Client: An arginine on a strand of my target, a SixA phosphatase family protein from Aurantimonas sp. CSK15Z-1, stands out in the site facing my nanobody.

The target is: MVDTALPTLMLLRHAHSSWDVAGQRDHDRPLDERGRRDAEDLGKRMAADGLRFDAIFCSTAVRARETLQAVQGGAFPSAAVEWREALYALGEEAYYAAVRSRPQARLTLVVGHNPMVAAFAASLAGSREPQAVAALEHGYPTAALAVLRSSLPLGELAPGCCHLIRLIRPKDGERGFTPTL

The starting nanobody is: QVQLVESGGGLVQAGGSLKVSCAASGRSVIYYIMAWFRQAPGKEREFVSGIIDDENIHYADSVKGRFTISRDNTKNTVSLQMDSLKPEDTAVYYCAAQGFRSFDTSTPSLYDYWGQGTQVTVSS

Structure prediction before any mutation:
């Protein structure tokens, strides 16, 4: 379990995806080679930190599913994943609903899409953390992972209740997932 | 609450180029689905281009290959580069923002925030 008294929420934007297939539905677009590589690299970093999620919510979009699979490197227990079409099809409120549905989780992963995942992270950090919001607004690229610490149980998740610990981007390449500050 | 202000419109000859820009304030453009619409006199407002995120961009068939939408997070702007302009492109161009209602970029009623528009006139 995470070595803090407060629950942690990790928000992953799906990795880079392909536009190569004419007529393919957006929902069905897969990762491209860059996206697979970025997700695998992130997975190695997460494995090195020994993360074990109590709850995992993932969009049903193919690129989100493939991102999660690549992050876990085949060691992922598929029975723990809640697949949520709403994370693809609806707005930021679907992200709140998903996270709140596991109110006692201590470490939760959400795999989703921009603009919703960026807006969700910014909403949670709130105006009290202007440097965190500025970091999110600089960019939330594919395969980026935001790490947030909640001051509330995740069942009571609300705007402004989190502190952004880190925003890890595929090109940053440098730090583990230590919940600090 | 985002406020949107368009600029860069003007008069240009057919075959020419023009760039219109949308300056956003109050909130970052990265939190919205952003689009350009246009309205010619006596016609309904029609979709031109939309940007869902940096990797998901859409164009109306009538402008595909001639127009390019882009977003600058640092300047908090969305721009539309318009090349190979035709008299049929003459219209007021509107910037719009949609807050998480739908990934449908083309339906005006899904957009909560609108600019005042900038006139583009293409002479023959």
């Amino acid at each position: 379990m995470v070595d803090t008294a407060l629950p942690t929420l990790m928000l992953l934007r799906h990795a880079h995806s392909s536009w190569d297939v004419a007529g393919q539905r957006d929902h069905d677009r897969p990762l491209d080679e860059r996206g697979r590589r970025d997700a695998e690299d992130l997975g190695k970093r997460m494995a090195a930190d020994g993360l074990r999620f109590d709850a995992i919510f993932c969009s049903t979009a193919v690129r989100a599913r493939e991102t999660l699979q690549a992050v876990q490197g085949g060691a992922f227990p598929s029975a723990a994943v809640e697949w949520r079409e709403a994370l693809y099809a609806l707005g930021e409120e679907a992200y709140y609903a998903a996270v709140r549905s596991r109110p006692q989780a201590r470490l939760t992963l959400v795999v989703g899409h921009n603009p919703m995942v960026a807006a969700f992270a910014a909403s949670l950090a709130g105006s009290r953390e202007p440097q965190a919001v500025a970091a999110l607004e600089h960019g939330y690229p594919t395969a980026a992972l935001a790490v947030l610490r909640s001051s509330l149980p995740l069942g009571e998740l609300a705007p402004g209740c989190c502190h952004l610990i880190r925003l890890i981007r595929p090109k940053d390449g440098e730090r583990g997932f230590t919940p600090t500050l | 609450q985002v406020q949107l202000v368009e600029s860069g419109g003007g008069l240009v000859q057919a075959g020419g180029s023009l760039k219109v820009s949308c300056a956003a304030s109050g909130r970052s453009v990265i939190y919205y689905i952003m689009a350009w619409f246009r309205q010619a006199p006596g016609k309904e407002r029609e979709f031109v281009s939309g940007i869902i995120d940096d990797e998901n961009i859409h164009y109306a068939d009538s402008v595909k290959g001639r127009f390019t939408i882009s977003r600058d997070n640092t300047k908090n702007t969305v721009s539309l580069q318009m090349d190979s302009l035709k008299p049929e492109d003459t219209a007021v161009y509107y910037c719009a923002a949609q807050g998480f209602r739908s990934f449908d970029t083309s339906t005006p009623s899904l957009y909560d925030y609108w600019g005042q528009g900038t006139q583009v006139t293409v002479s023959s």

How do they meet?

Consultant: Every structure and outcome here comes from a structural model, so each is plausible but unconfirmed by measurement. Numbering each chain sequentially, with no antibody scheme, that arginine is R13, and it forms salt bridges with binder D53 and D54 in CDR2. In CDR1, Y31 rests on target A118, A119, A122 and E137. In CDR3, F100 lies against target G91, P115 and M116.

Client: What does F100N/F103L in CDR3 do?

Consultant: Predicted affinity stays about level, and the starting nanobody remains the parent sequence. The small, polar N100 gives up the ring's contacts with target G91, P115 and M116, while L103 meets target Y88 as F103 does. Binder E55 also loses its hydrogen bond to target T142. The contacts don't explain why these losses are tolerated.

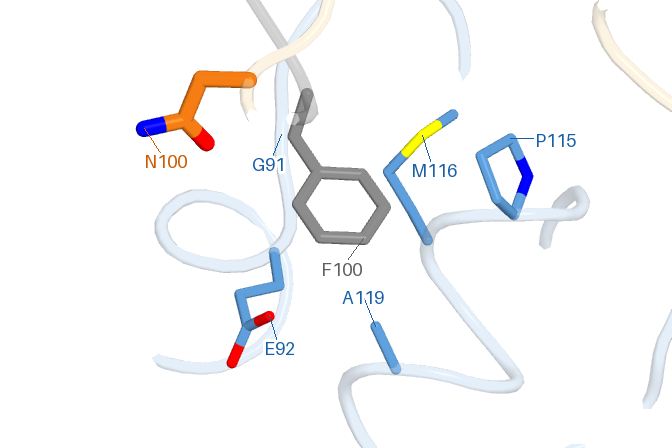
F100N is shown near target G91, P115 and M116, with the old side chain gray, the new one orange and target residues blue. Each close-up shows one of several predicted models, with close polar atoms joined by dashes; the text counts only contacts that most of the models share.

Client: And Y32P in CDR1?

Consultant: Predicted affinity decreases sharply. Binder Y32 only grazes target P115, and the proline design has no reliable placement on the target. Proline restricts the backbone and removes an amide hydrogen, so the swap may disturb the loop's shape.

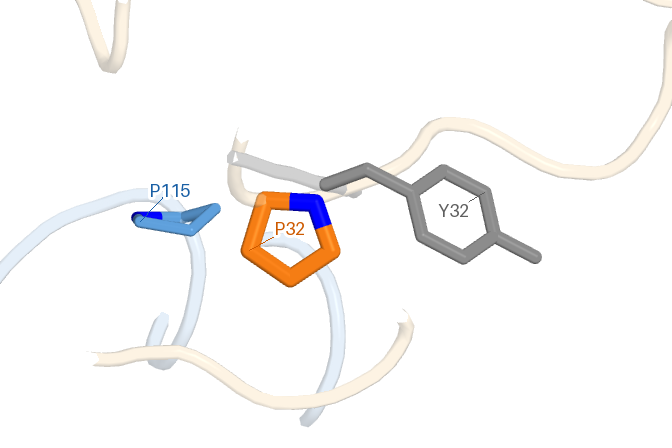
Y32P is overlaid on the parent sequence's pose beside target P115.

Client: How about I30N/F103P, in CDR1 and CDR3?

Consultant: This pair increases predicted affinity and becomes the parent sequence. Binder I30 rests on target E137, whereas N30 lightly brushes a patch including N114, L136 and Y140. Position 103 trades packing on target Y88 for a faint touch of A89. Meanwhile, binder E55 gains a salt bridge to target R29 and loses its hydrogen bonds to H16 and T142. That charge pairing may help, but neither swap can be credited alone.

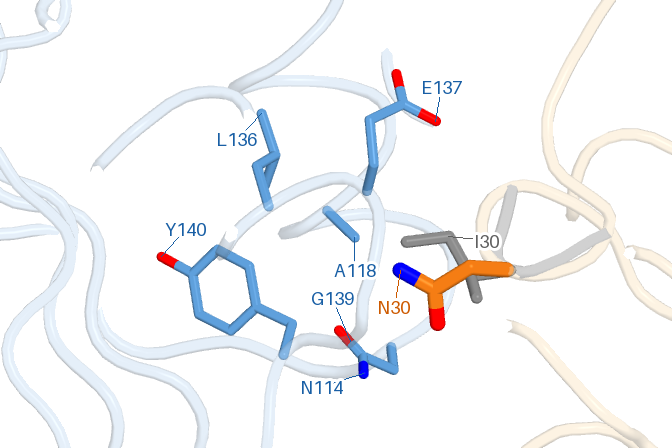
I30N appears among target N114, L136, E137 and Y140.

Client: What comes of Y31F/G99K, in the same loops?

Consultant: Predicted affinity increases, and both swaps carry forward. F31 keeps the packing on target A118, A119 and A122 and adds L136, a nonpolar surface that plausibly suits a ring without a hydroxyl. Binder position 99 has no lasting target contact before or after. Binder I33 leaves target P115, and F100 leaves target A89. The gain belongs to the pair.

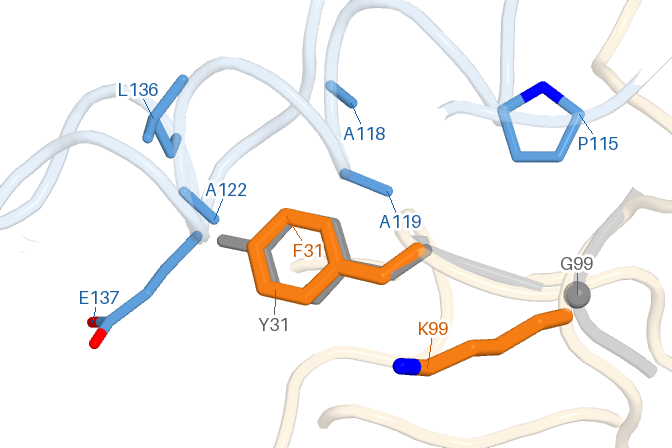
Y31F/G99K is drawn with target A118, A119, A122 and L136.

Client: What about S28T in CDR1?

Consultant: There is a large decrease in predicted affinity. Binder S28 just brushes target E137, while T28 packs against it. Threonine's branched side chain might constrain the loop, but the contacts alone don't account for so big a loss.

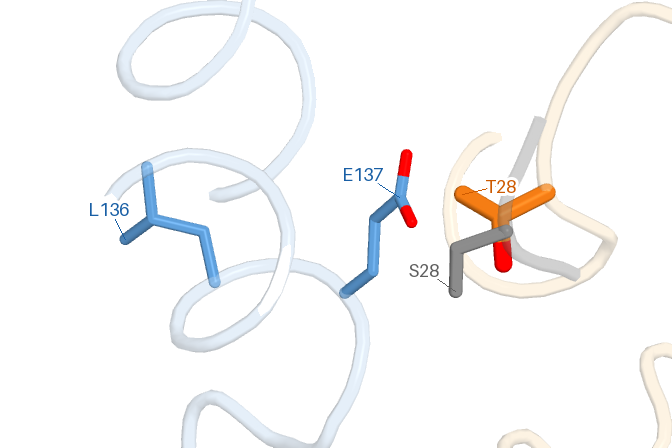
S28T sits beside target L136 and E137.

Client: And S28D with the CDR3 swap P103E?

Consultant: S28D/P103E decreases predicted affinity steeply. In the parent sequence, S28 skims target E137 and P103 skims target A89; the new design cannot be placed with confidence. An aspartate near E137 could be repelled, though the swaps aren't separated.

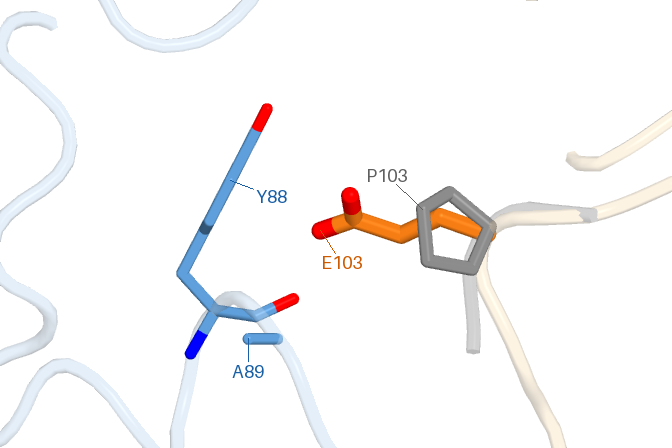
P103E is superimposed on the parent sequence's pose near target Y88 and A89.

Client: How does E55R in CDR2 fare?

Consultant: Predicted affinity decreases. Binder E55 forms a salt bridge with target R29 and hydrogen bonds with S17. R55 keeps the backbone-mediated bonds to target S17 and W19 and gains H16, but loses the salt bridge and the bond to the S17 side chain. A positive charge probably suits the neighborhood of R29 less well.

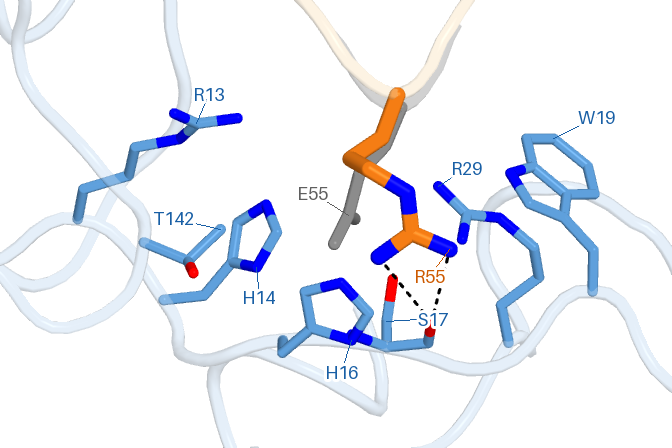
E55R is pictured with target H16, S17, W19 and R29.

Client: What happens with D53M, in the same loop?

Consultant: Predicted affinity decreases greatly. Binder D53 pairs with target R13 and lies against N114, and with methionine no dependable pose emerges. A neutral side chain cannot replace that salt bridge, which likely explains the loss.

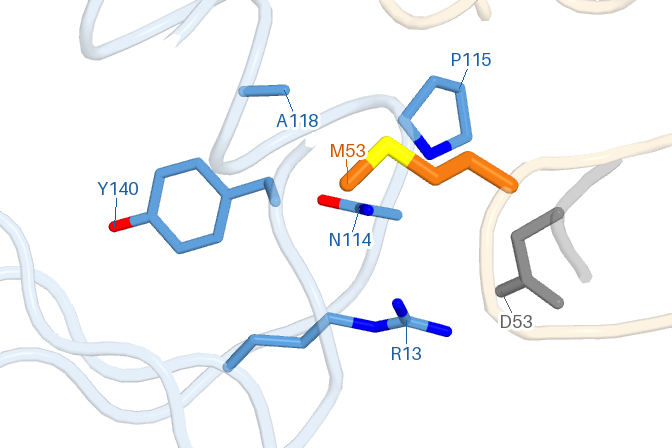
D53M is laid over the parent sequence's pose near target R13, N114 and P115.

Client: And S28F/D54Q, across CDR1 and CDR2?

Consultant: The result is a steep decrease in predicted affinity. The design's placement is too uncertain to read contacts from. Glutamine removes the charge that binder D54 offers target R13, and phenylalanine adds bulk where S28 sits near target E137. Either could be responsible.

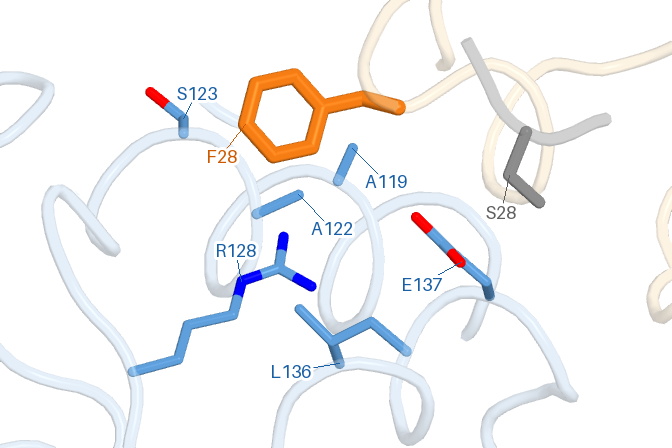
S28F is overlaid on the parent sequence's pose near target A122, L136 and E137.

Client: What does F100M in CDR3 do?

Consultant: It decreases predicted affinity. Binder F100 now nestles against target L90, P115 and M116, whereas M100 only skims G91 and M116. A flexible chain may cover this patch less well, although the neutral result for F100N/F103L warns that lost packing isn't the whole story.

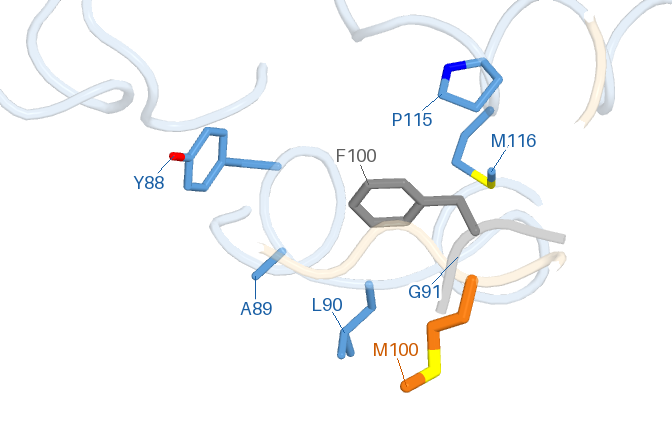
F100M is shown against target L90, G91, P115 and M116.

Client: How about Q98R, also in CDR3?

Consultant: Predicted affinity increases, so R98 joins the parent sequence. Neither glutamine nor arginine holds a steady contact with the target here, leaving the gain unexplained. An effect on loop shape or long-range electrostatics is possible.

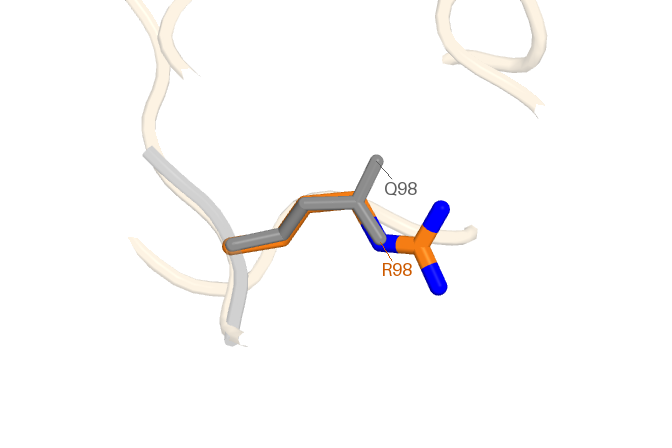
Q98R is shown with no target residue near enough to draw.

Client: What follows from E55N/N56F in CDR2?

Consultant: Predicted affinity decreases by a wide margin. N55 retains the backbone hydrogen bond to target W19 but loses S17, R29 and T142. F56 rests on target D26, which N56 merely grazes. Binder D54 also loses its salt bridge to target R13, suggesting that the pair unsettles the whole acidic stretch.

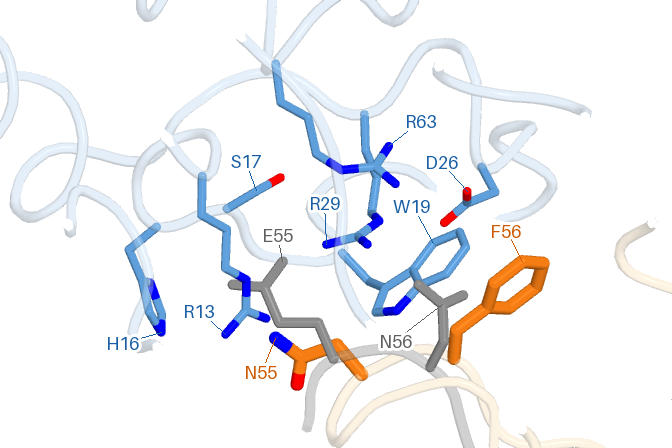
E55N/N56F appears with target R13, S17, W19, D26 and R29.

Client: And S102T in CDR3?

Consultant: That swap decreases predicted affinity. Both side chains make only glancing contact with target A89, and the differences lie elsewhere. Binder R27 gains a salt bridge to target E92, while E55 loses its own to target R29, and N30 moves its hydrogen bond from the backbone of target L136 to that of E137. The added methyl may act indirectly through these exchanges.

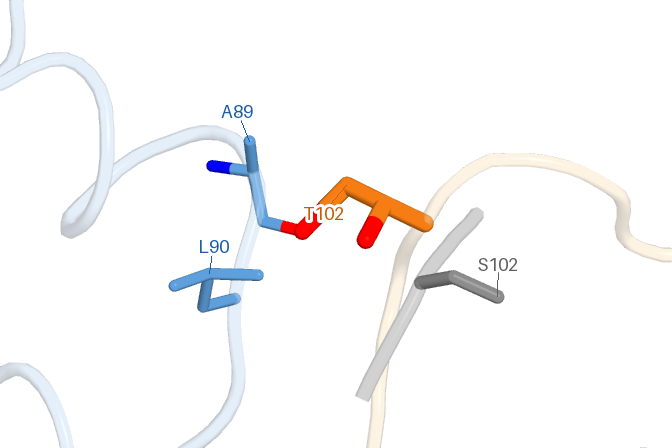
S102T sits next to target A89 and L90.

Client: What about E55A/K99H, in CDR2 and CDR3?

Consultant: Predicted affinity decreases for this design. A55 preserves the backbone bond to target W19 but gives up S17, R29 and T142, and binder D53 slips off target N114. Neither K99 nor H99 steadily engages the target. Losing the glutamate seems the likelier cause, though it isn't isolated.

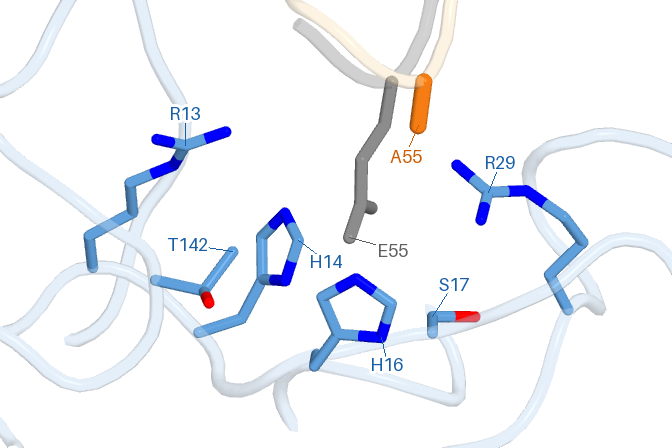
E55A is drawn near target S17, R29 and T142.

Client: How does D53M/F100H turn out, in those same loops?

Consultant: Predicted affinity decreases sharply, and the pose shifts. M53 still meets target N114 but has no salt bridge to R13. H100 keeps target L90 while losing P115 and M116. Binder E55 lets go of target S17, and new contacts from binder R27 and N30 don't compensate. This fits the result for D53M alone, leaving the histidine's share unknown.

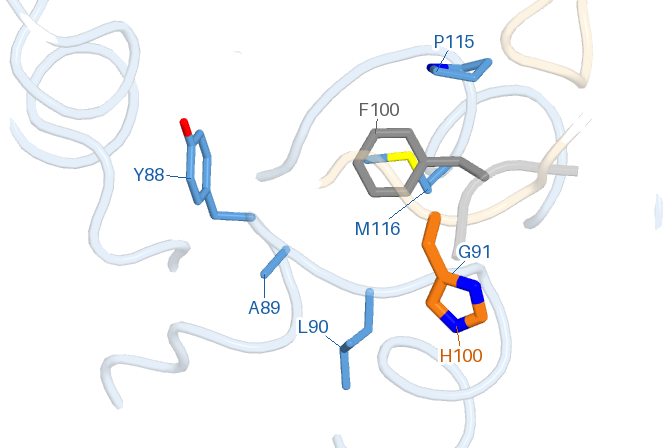
F100H is pictured beside target L90, P115 and M116.

Client: And F100V/P103I in CDR3?

Consultant: Together they decrease predicted affinity. V100 keeps target P115 and M116 and exchanges L90 for G91. I103 packs against target Y88 and A89, where proline hardly reaches A89. Contact remains ample, so the cost may lie in losing the ring's shape or the proline's stiffness.

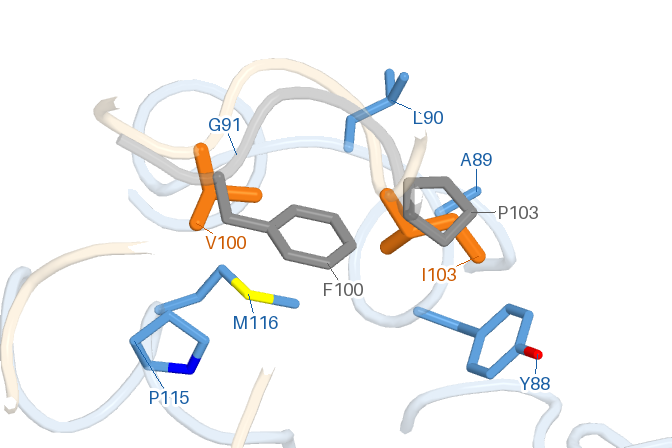
F100V/P103I is shown with target Y88, A89, L90, P115 and M116.

Client: What does N30Y/R101D do, in CDR1 and CDR3?

Consultant: Predicted affinity decreases. Binder N30 hydrogen bonds to the backbone of target L136; Y30 instead bonds to N114 and the Y140 backbone, and lies against A118, G139 and Y140. Position 101 brushes target A89, L90 and G91 with either charge. Binder F31 loses target L136, and framework N73 loses target H138. The tyrosine may displace its neighbors, or the charge reversal may be costly.

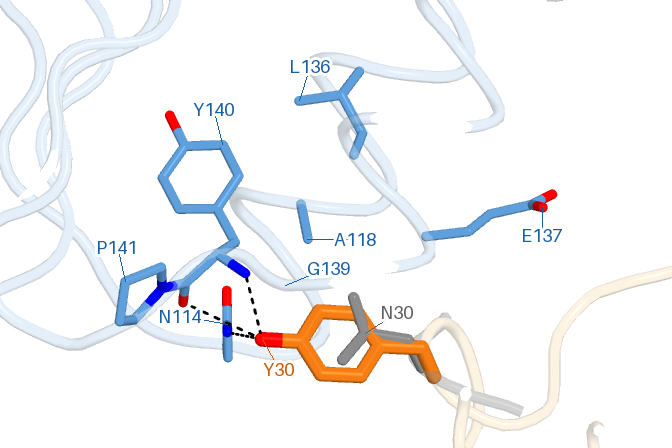
N30Y appears among target N114, A118, L136, G139 and Y140.

Client: Which design is best overall?

Consultant: The one carrying I30N/Y31F/Q98R/G99K/F103P. Its predicted affinity increases greatly over the start, and its interface is modelled with confidence.

Its sequence is: QVQLVESGGGLVQAGGSLKVSCAASGRSVNFYIMAWFRQAPGKEREFVSGIIDDENIHYADSVKGRFTISRDNTKNTVSLQMDSLKPEDTAVYYCAARKFRSPDTSTPSLYDYWGQGTQVTVSS

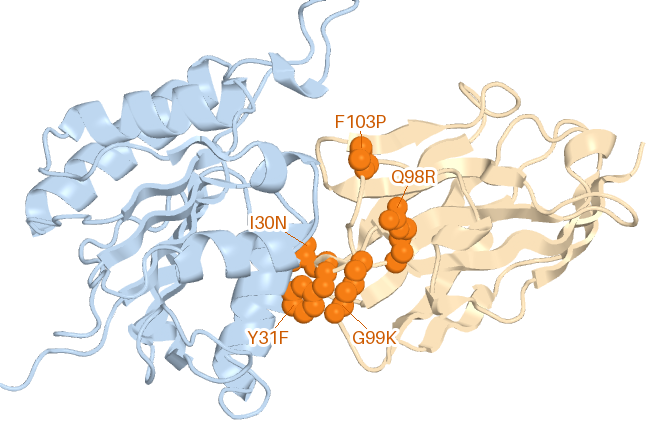
The whole final complex shows the target in pale blue and the binder in pale orange, with side chains that differ from the start as orange spheres.

Client: So what does this target want from a binder?

Consultant: The predictions favor an acidic CDR2, with D53 and D54 paired to target R13, and E55 reaching target R29 and S17. Single swaps support this at 53 and 55, while the evidence at 54 comes from a pair.

In CDR1, they favor a small serine at 28 beside target E137, an asparagine at 30 bonding to the backbone of target L136, and a nonpolar ring at 31 over target A118, A119, A122 and L136. In CDR3, the favored combination has F100 on target L90, P115 and M116, proline at 103, and basic residues at 98 and 99, although those lack steady target contact. Framework N73 adds packing on target H138.

They argue against removing or reversing the CDR2 charges, enlarging binder position 28, or placing proline at 32, methionine at 100 or threonine at 102. Extra contact is a poor guide by itself, since designs with T28, Y30 or I103 all add local packing while predicted affinity decreases.